Engineer: The target is the cobalamin biosynthesis protein CbiX from Oceanospirillum, possibly just one domain of it. The binder is a 69-residue minibinder.

Target sequence: MQQQKKVLVLLAHGSRDPRWQEPFHQLTQQITESQNNPVYLAFMELCSPSLEEVVAQVDSQQYQQLEIIPLFFSAGRHLRHDVPQQIEELARKYPQLSIHLQGPIGLHPKMTQTLTELIQDM

Starting binder: SAFEEFLEALSKDEEAGMEYVERVVEKSRGKISKNILLVLLSMMLDAIDDKNSIAYRILKKVFEKLLDQ

Modelled complex:
Amino acid sequence: MQQQKKVLVLLAHGSRDPRWQEPFHQLTQQITESQNNPVYLAFMELCSPSLEEVVAQVDSQQYQQLEIIPLFFSAGRHLRHDVPQQIEELARKYPQLSIHLQGPIGLHPKMTQTLTELIQDM
Amino acid sequence: SAFEEFLEALSKDEEAGMEYVERVVEKSRGKISKNILLVLLSMMLDAIDDKNSIAYRILKKVFEKLLDQ
Repeated sequence: MQQQKKVLVLLAHGSRDPRWQEPFHQLTQQITESQNNPVYLAFMELCSPSLEEVVAQVDSQQYQQLEIIPLFFSAGRHLRHDVPQQIEELARKYPQLSIHLQGPIGLHPKMTQTLTELIQDM
Repeated sequence: SAFEEFLEALSKDEEAGMEYVERVVEKSRGKISKNILLVLLSMMLDAIDDKNSIAYRILKKVFEKLLDQ
């Protein structure tokens, strides 16, 4: 039996245009292949699957830890208000899941370093 | 921030900004996959409130051009 594992949930804004969605699906596959935690993709709005749909699926598969990784550059309205409220509701609905919302990946030091390197080449 | 400085540089001249972003993307393709560049561009577009800004137009054009490659 595997030990307790965390599930990674990539959270993107969403788009009605499938061409805009596809890079995020490819990223999800790439991350899945590069490490051992299961990886899911959820969208805030405009397309499926929603965060609630992904959490329901994760709950049904007996995982205990869920890490949400927002694919945003900044906190913005969604991460200050919408997502925390939704997570509070999901935590009540799925009490066996430990749901943790990470800060936006755009504020990660490695992301800042990458942007800095791209800019300085000018 | 580095991102805000990037957007400010783009906003000075649309033709120069377009050339700059295209050069950055071309230089980055040796280090960063096309798919990751598309994700980064999408995240930048999501972060820009003014969809009529010069920066938004430039980044959207580059994003769409890269999709077609």

What is the site like?

Analyst: It is a largely hydrophobic surface of helices and loops, including target Trp20, Pro23, Phe24, Leu71 to Phe73, Met111 and Leu118 to Met122. The binder's third helix lies across it, flanked by the other three. Every structure and binding outcome here is computed, not measured.

Engineer: Our first incumbent, or best design so far, is that starting binder. Does p.Arg23Glu/p.Met44Asp/p.Leu45Met give the target a stronger predicted partner?

Analyst: No, a far weaker one, with no reliable placement. In the incumbent, these positions touch target Met122, Phe73 and Trp20, respectively. A carboxylate beside the phenylalanine is a plausible problem, since burying charge is costly.

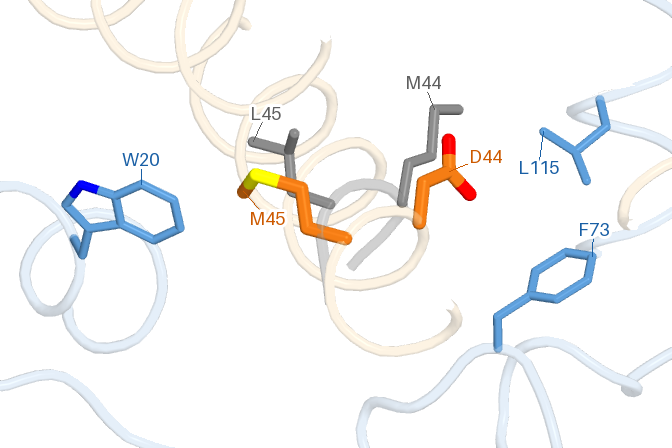
Binder p.Met44Asp/p.Leu45Met near target Trp20 and Phe73, with old side chains gray, new ones orange and target residues blue. The close-ups each come from a single predicted structure, whose polar contacts are dashed; the text goes by what most predictions agree on, which may be fewer bonds.

Engineer: Does the p.Tyr20Ala/p.Leu38Asp/p.Ala47Val mutant retain less predicted affinity?

Analyst: Yes, far less, and its position is uncertain. Binder Tyr20 normally covers target Met122, Leu38 rests on target Pro23, and Ala47 grazes target Phe73. Shrinking the first and charging the second probably removes useful nonpolar surface.

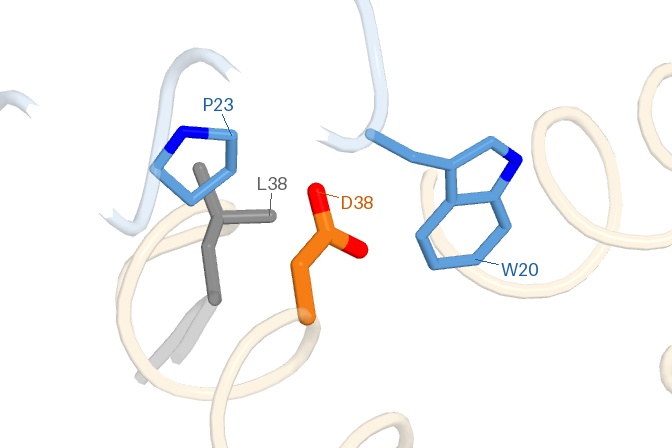
Binder p.Leu38Asp near target Trp20 and Pro23.

Engineer: Tell me whether p.Phe3Leu/p.Phe6Ile/p.Leu40Ile affects modelled binding.

Analyst: It seems to: binding improves, and this becomes the incumbent. Binder Phe3 only brushes target Leu115, whereas Leu3 settles against target Phe73. Ile6 and Ile40 preserve contacts with target Ile119 and Met111. Binder Ile32 reaches target Leu118, and the salt bridge to target Asp121 passes from binder Lys27 to Lys31. The aliphatic set may fit better, though no single replacement can take credit.

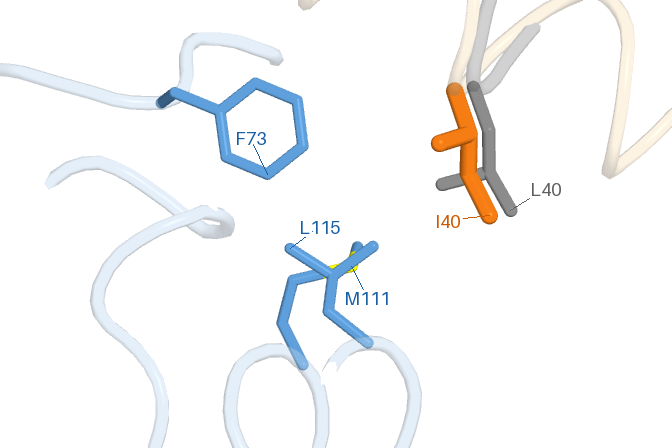
Binder p.Leu40Ile near target Phe73, Met111 and Leu115.

Engineer: Is p.Ile6Asp/p.Ser28Pro predicted to make a stronger partner than this new incumbent?

Analyst: No, a much weaker one. Asp6 gives up target Ile119, and binder Leu3 leaves target Phe73. Position 28 stays marginal, shifting from target Leu118 to Asp121. The charge likely disrupts hydrophobic packing, while proline may distort the second helix.

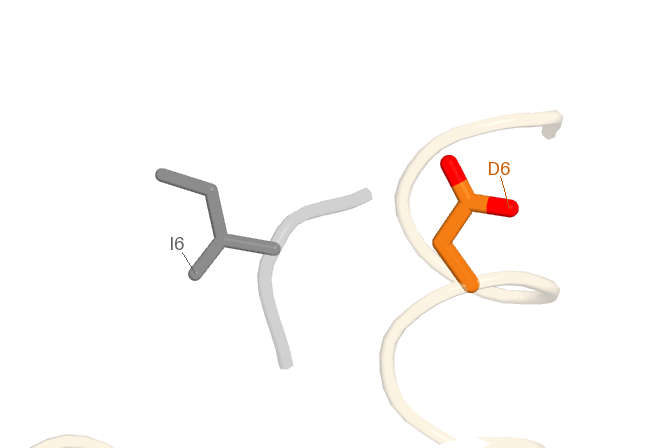
Binder p.Ile6Asp, with the old binder laid onto the new pose and no target residue close enough to draw.

Engineer: Does p.Lys27Arg/p.Ile40Arg/p.Asp68His retain less computed affinity?

Analyst: Yes, much less, and the model cannot place it dependably. In the incumbent, Lys27 hydrogen-bonds to the backbone of target Asp121, Ile40 meets target Met111, and Asp68 pairs with target Arg19. Arginine probably suits the greasy surroundings of position 40 poorly, and histidine removes the salt bridge's negative charge.

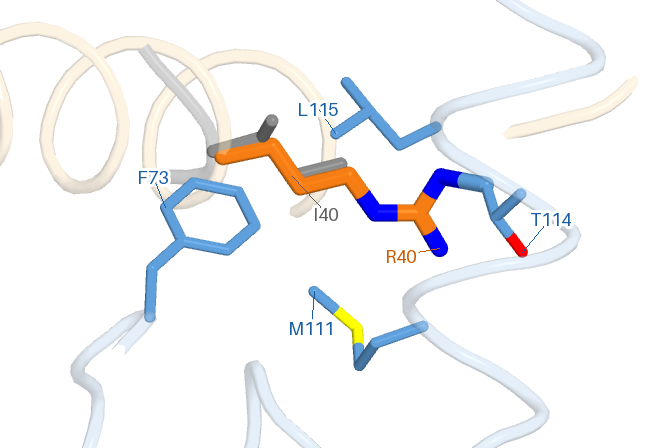
Binder p.Ile40Arg near target Phe73, Met111 and Leu115.

Engineer: Tell me whether p.Ile40Leu/p.Met43Arg/p.Asp68Glu changes predicted binding.

Analyst: It seems to: binding weakens greatly, leaving no trustworthy arrangement. Leu40 already faces target Met111 in the starting design, and Glu68 keeps the charge that attracts target Arg19. Suspicion therefore falls on Arg43, which replaces a methionine nestled against target Leu71, Phe72 and Phe73.

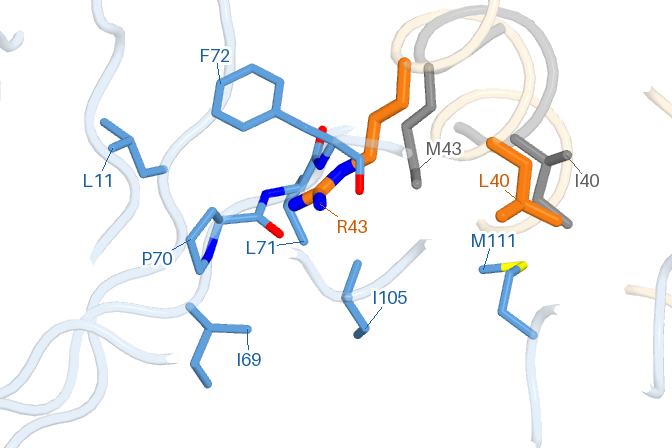
Binder p.Met43Arg/p.Ile40Leu laid onto the earlier pose, near target Leu71, Phe72 and Met111.

Engineer: Could you check whether p.Ile32Val/p.Val39Phe gives a stronger modelled partner?

Analyst: It gives a far weaker one. Val32 loses target Leu118. Phe39 keeps target Phe24 and Leu27 but trades Pro23 for Leu71, and binder Asn35 also lets go of target Pro23. The ring may be too bulky to let the third helix sit as before.

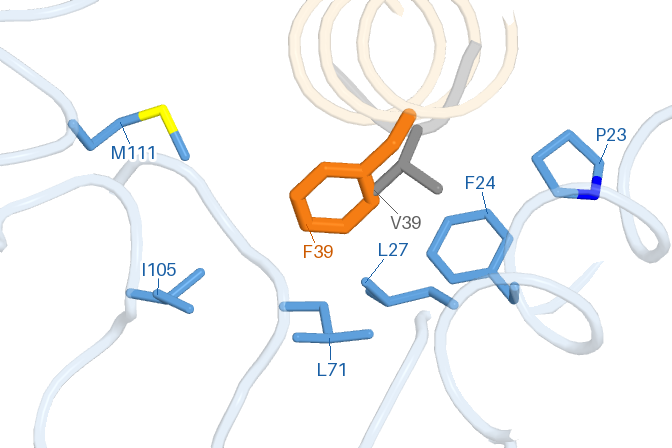
Binder p.Val39Phe near target Pro23, Phe24, Leu27 and Leu71.

Engineer: Is p.Leu3Val/p.Arg23His/p.Met43Trp expected to retain less affinity?

Analyst: Yes, far less, with no convincing docked structure. The incumbent's Leu3 and Arg23 touch target Phe73 and Met122, and shorter residues may fall short. Tryptophan is hydrophobic, but perhaps too large and rigid for methionine's place against target Leu71 to Phe73.

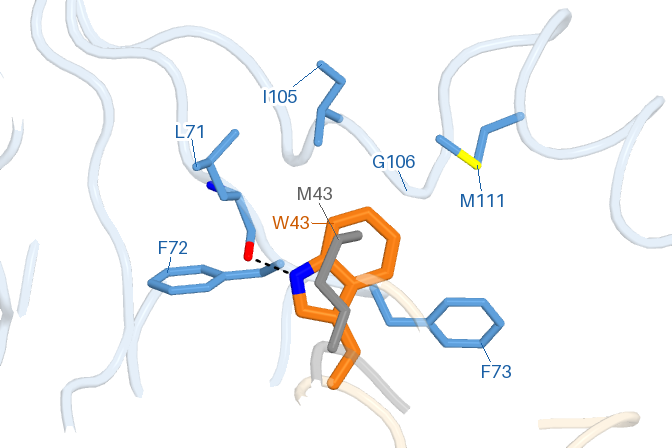
Binder p.Met43Trp near target Leu71, Phe72, Phe73 and Ile105.

Engineer: Tell me whether p.Asn35Glu/p.Leu45Ile/p.Phe63Glu affects computed binding.

Analyst: It seems to: binding weakens. Glu35 still touches target Pro23 and Gln26 but lacks asparagine's hydrogen bond to the Pro23 backbone. Binder positions 45, 60 and 63 stop packing against target Trp20. New hydrogen bonds to that ring from binder Glu63 and Ser42 apparently do not compensate.

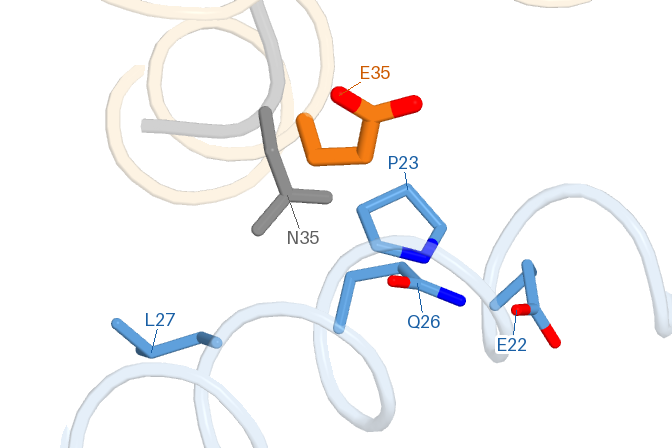
Binder p.Asn35Glu near target Pro23 and Gln26.

Engineer: Does p.Ile32Asn/p.Asn35Ala offer the target a stronger predicted partner?

Analyst: No, a roughly equivalent one, so the incumbent stays. Asn32 loses target Leu118, and Ala35 keeps Gln26 but not Pro23. Meanwhile binder Ser33 hydrogen-bonds to target Gln30, and binder Leu67 reaches target Pro23. Those gains may offset the losses.

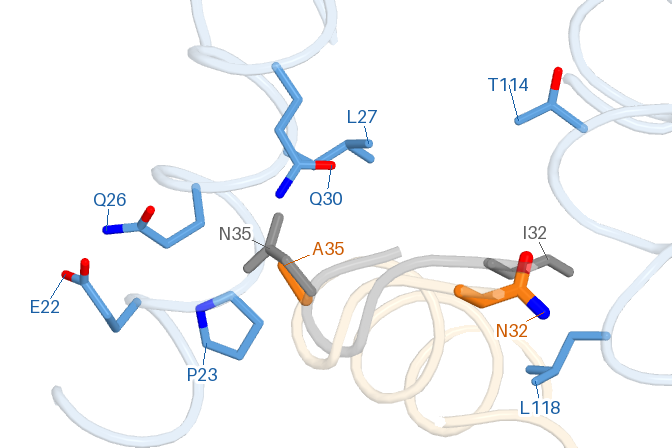
Binder p.Asn35Ala/p.Ile32Asn near target Pro23, Gln26, Gln30 and Leu118.

Engineer: Does p.Lys60Phe/p.Leu67Asp/p.Asp68Tyr retain less modelled affinity?

Analyst: Yes, much less, and the binder shifts. In the incumbent, Lys60 lies against target Trp20, Leu67 leans on target Arg19, and Asp68 forms a salt bridge with that arginine. None of the replacements keeps a stable contact, suggesting the fourth helix helps hold the binder in position.

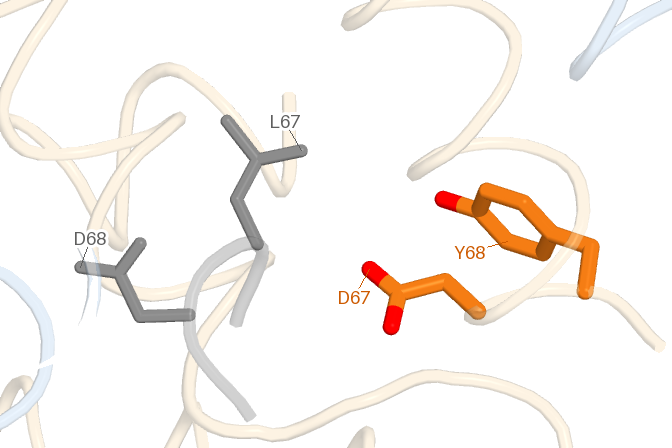
Binder p.Leu67Asp/p.Asp68Tyr, with the old binder laid onto the new pose and no target residue close enough to draw.

Engineer: Tell me whether p.Ile32Gln/p.Asn35Asp/p.Ile36Val alters predicted binding.

Analyst: It doesn't appear to, so it is not kept. Gln32 loses target Leu118, but binder Val24 picks it up, leaving target Met122. Asp35 hydrogen-bonds to target Gln30 instead of the Pro23 backbone, and Val36 skims target Leu27 and Gln30 as isoleucine does. This edge seems tolerant.

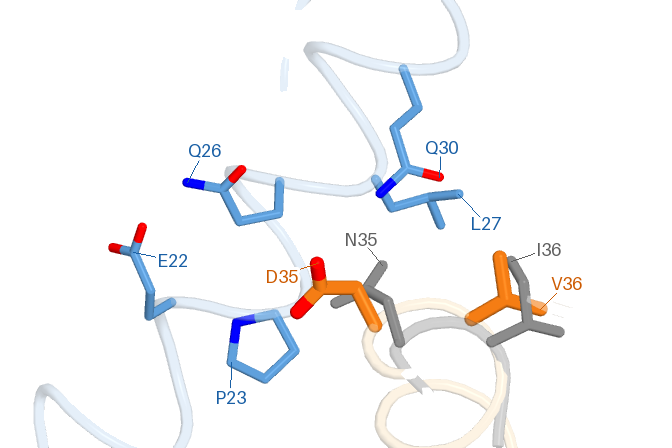
Binder p.Asn35Asp/p.Ile36Val near target Pro23, Gln26, Leu27 and Gln30.

Engineer: Would p.Ala2Ile/p.Leu45Trp/p.Asp46Leu make a stronger computed partner?

Analyst: No, a far weaker one, whose placement is unresolved. The original residues touch target Leu115, Trp20 and His13, respectively. Larger side chains may crowd the first two, while leucine removes a polar neighbor for the histidine.

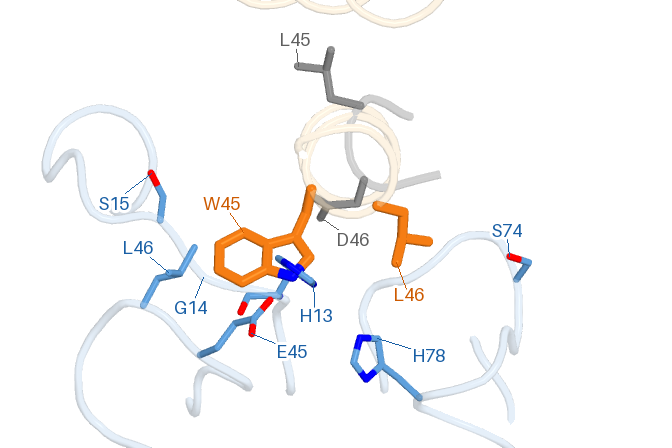
Binder p.Asp46Leu/p.Leu45Trp laid onto the earlier pose, near target His13, Ser74 and His78.

Engineer: Does p.Ile6Thr/p.Met44His retain less predicted affinity?

Analyst: Yes, far less. His44 still touches target Phe73, but Thr6 loses target Ile119, and binder Leu3 comes away from Phe73. The Asp6 mutant shows those same losses, suggesting position 6 needs a sizable hydrophobic residue, though histidine may contribute here.

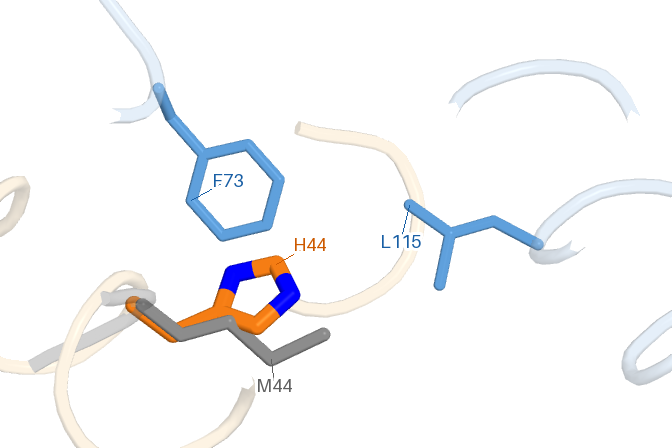
Binder p.Met44His near target Phe73 and Leu115.

Engineer: Tell me whether p.Asn35Met/p.Ile40Val/p.Met43Asp affects modelled binding.

Analyst: It seems to: binding weakens sharply, and no arrangement is credible. Position 35, by target Pro23 and Gln26, tolerates other changes, and valine only trims the side chain facing target Met111. The likelier cause is Asp43, a short, charged residue facing target Leu71 to Phe73.

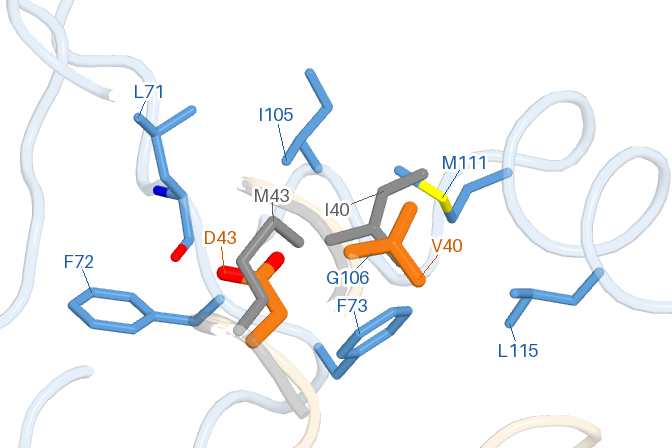
Binder p.Met43Asp/p.Ile40Val laid onto the earlier pose, near target Leu71, Phe72, Phe73 and Met111.

Engineer: Is p.Lys31Met/p.Asn35Ala predicted to give the target a stronger partner?

Analyst: Yes, a stronger one, and it becomes the incumbent. Position 31 trades its salt bridge with target Asp121 for packing against target Glu117 and Leu118, while Ala35 keeps only target Gln26. Binder Lys27 now hydrogen-bonds to the Glu117 backbone and takes over Leu118 from binder Ile32, and binder Glu5 reaches target Ile119. Since Ala35 also appears in a neutral mutant, methionine's nonpolar contact may explain the gain, but it is never tested alone.

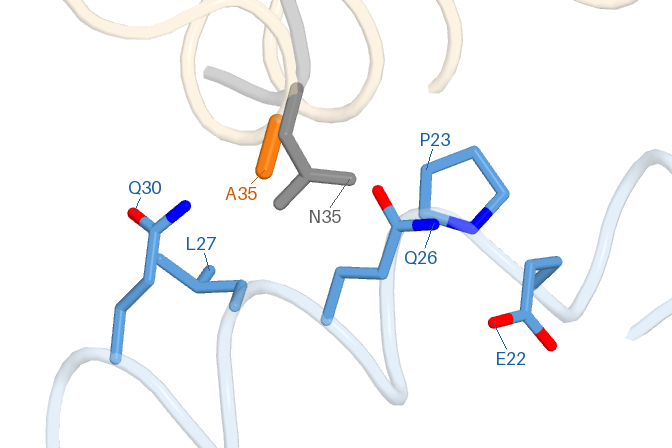
Binder p.Asn35Ala near target Pro23, Gln26 and Gln30.

Engineer: Does p.Ile54Thr/p.Phe63His/p.Asp68Asn retain less computed affinity than that?

Analyst: Yes, it retains less. Position 54 has no lasting target contact either way. His63 stays on target Trp20, but binder Leu45 and Lys60 leave it, and binder Met43 loses target Ile105. Asn68 reduces the salt bridge with target Arg19 to a hydrogen bond. Looser packing and lost charge pairing may both matter.

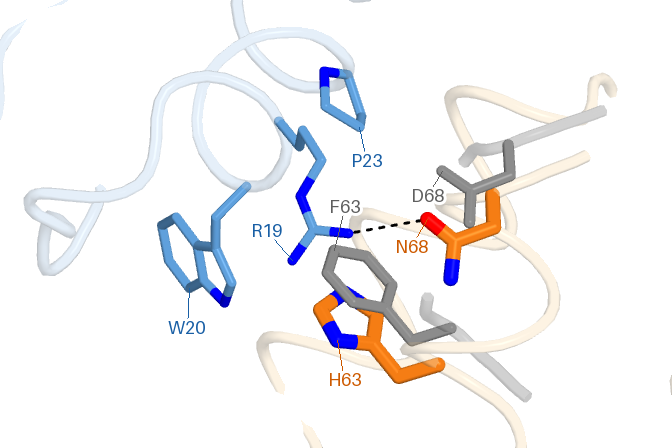
Binder p.Phe63His/p.Asp68Asn near target Arg19, Trp20 and Pro23.

Engineer: Tell me whether p.Leu3Met/p.Ile36Gln affects predicted binding.

Analyst: It doesn't appear to, and the incumbent stands. Met3 keeps leucine's contact with target Phe73, plausibly because both are flexible and nonpolar. Gln36, like isoleucine, only grazes target Leu27 and Gln30.

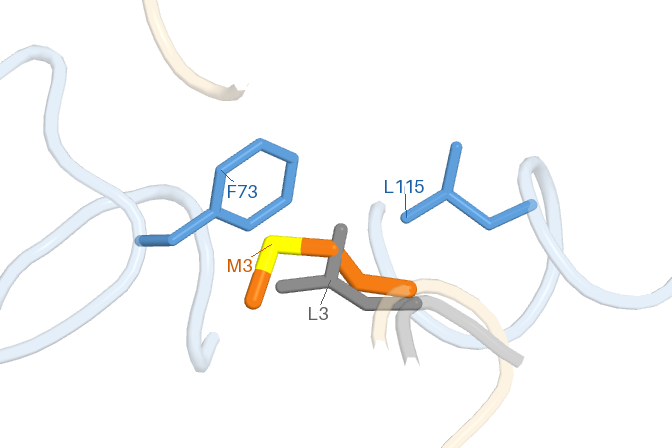
Binder p.Leu3Met near target Phe73 and Leu115.

Engineer: Which design is best overall?

Analyst: The one carrying p.Phe3Leu/p.Phe6Ile/p.Lys31Met/p.Asn35Ala/p.Leu40Ile. It is predicted to bind far better than the start, with a confidently modelled interface.

Final binder: SALEEILEALSKDEEAGMEYVERVVEKSRGMISKAILLVILSMMLDAIDDKNSIAYRILKKVFEKLLDQ

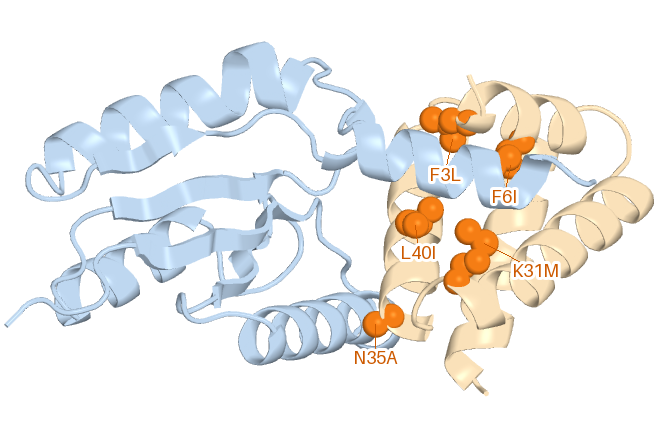
The final complex, with the target pale blue, the binder pale orange and side chains that differ from the start as orange spheres.

Engineer: What does this target want from a binder?

Analyst: The predictions favor a snug hydrophobic center: binder Met43 against target Leu71 to Phe73 and Ile105, Val39 against Pro23, Phe24 and Leu27, Ile40 against Met111, Leu38 against Pro23, and Met44 against Phe73. Alongside, they favor leucine or methionine at binder position 3, isoleucine at 6, and methionine at 31 by target Leu118. Binder Leu45, Phe63 and Leu67 should cover target Trp20, with Asp68 pairing with target Arg19. Binder positions 32, 35 and 36 look more forgiving.

Because replacements come in groups, individual blame remains an inference. Still, the predictions argue against charge at binder positions 38, 40, 43 and 44, polar residues at 6, bulky rings at 39, 43 and 45, and stripping the packing from target Trp20.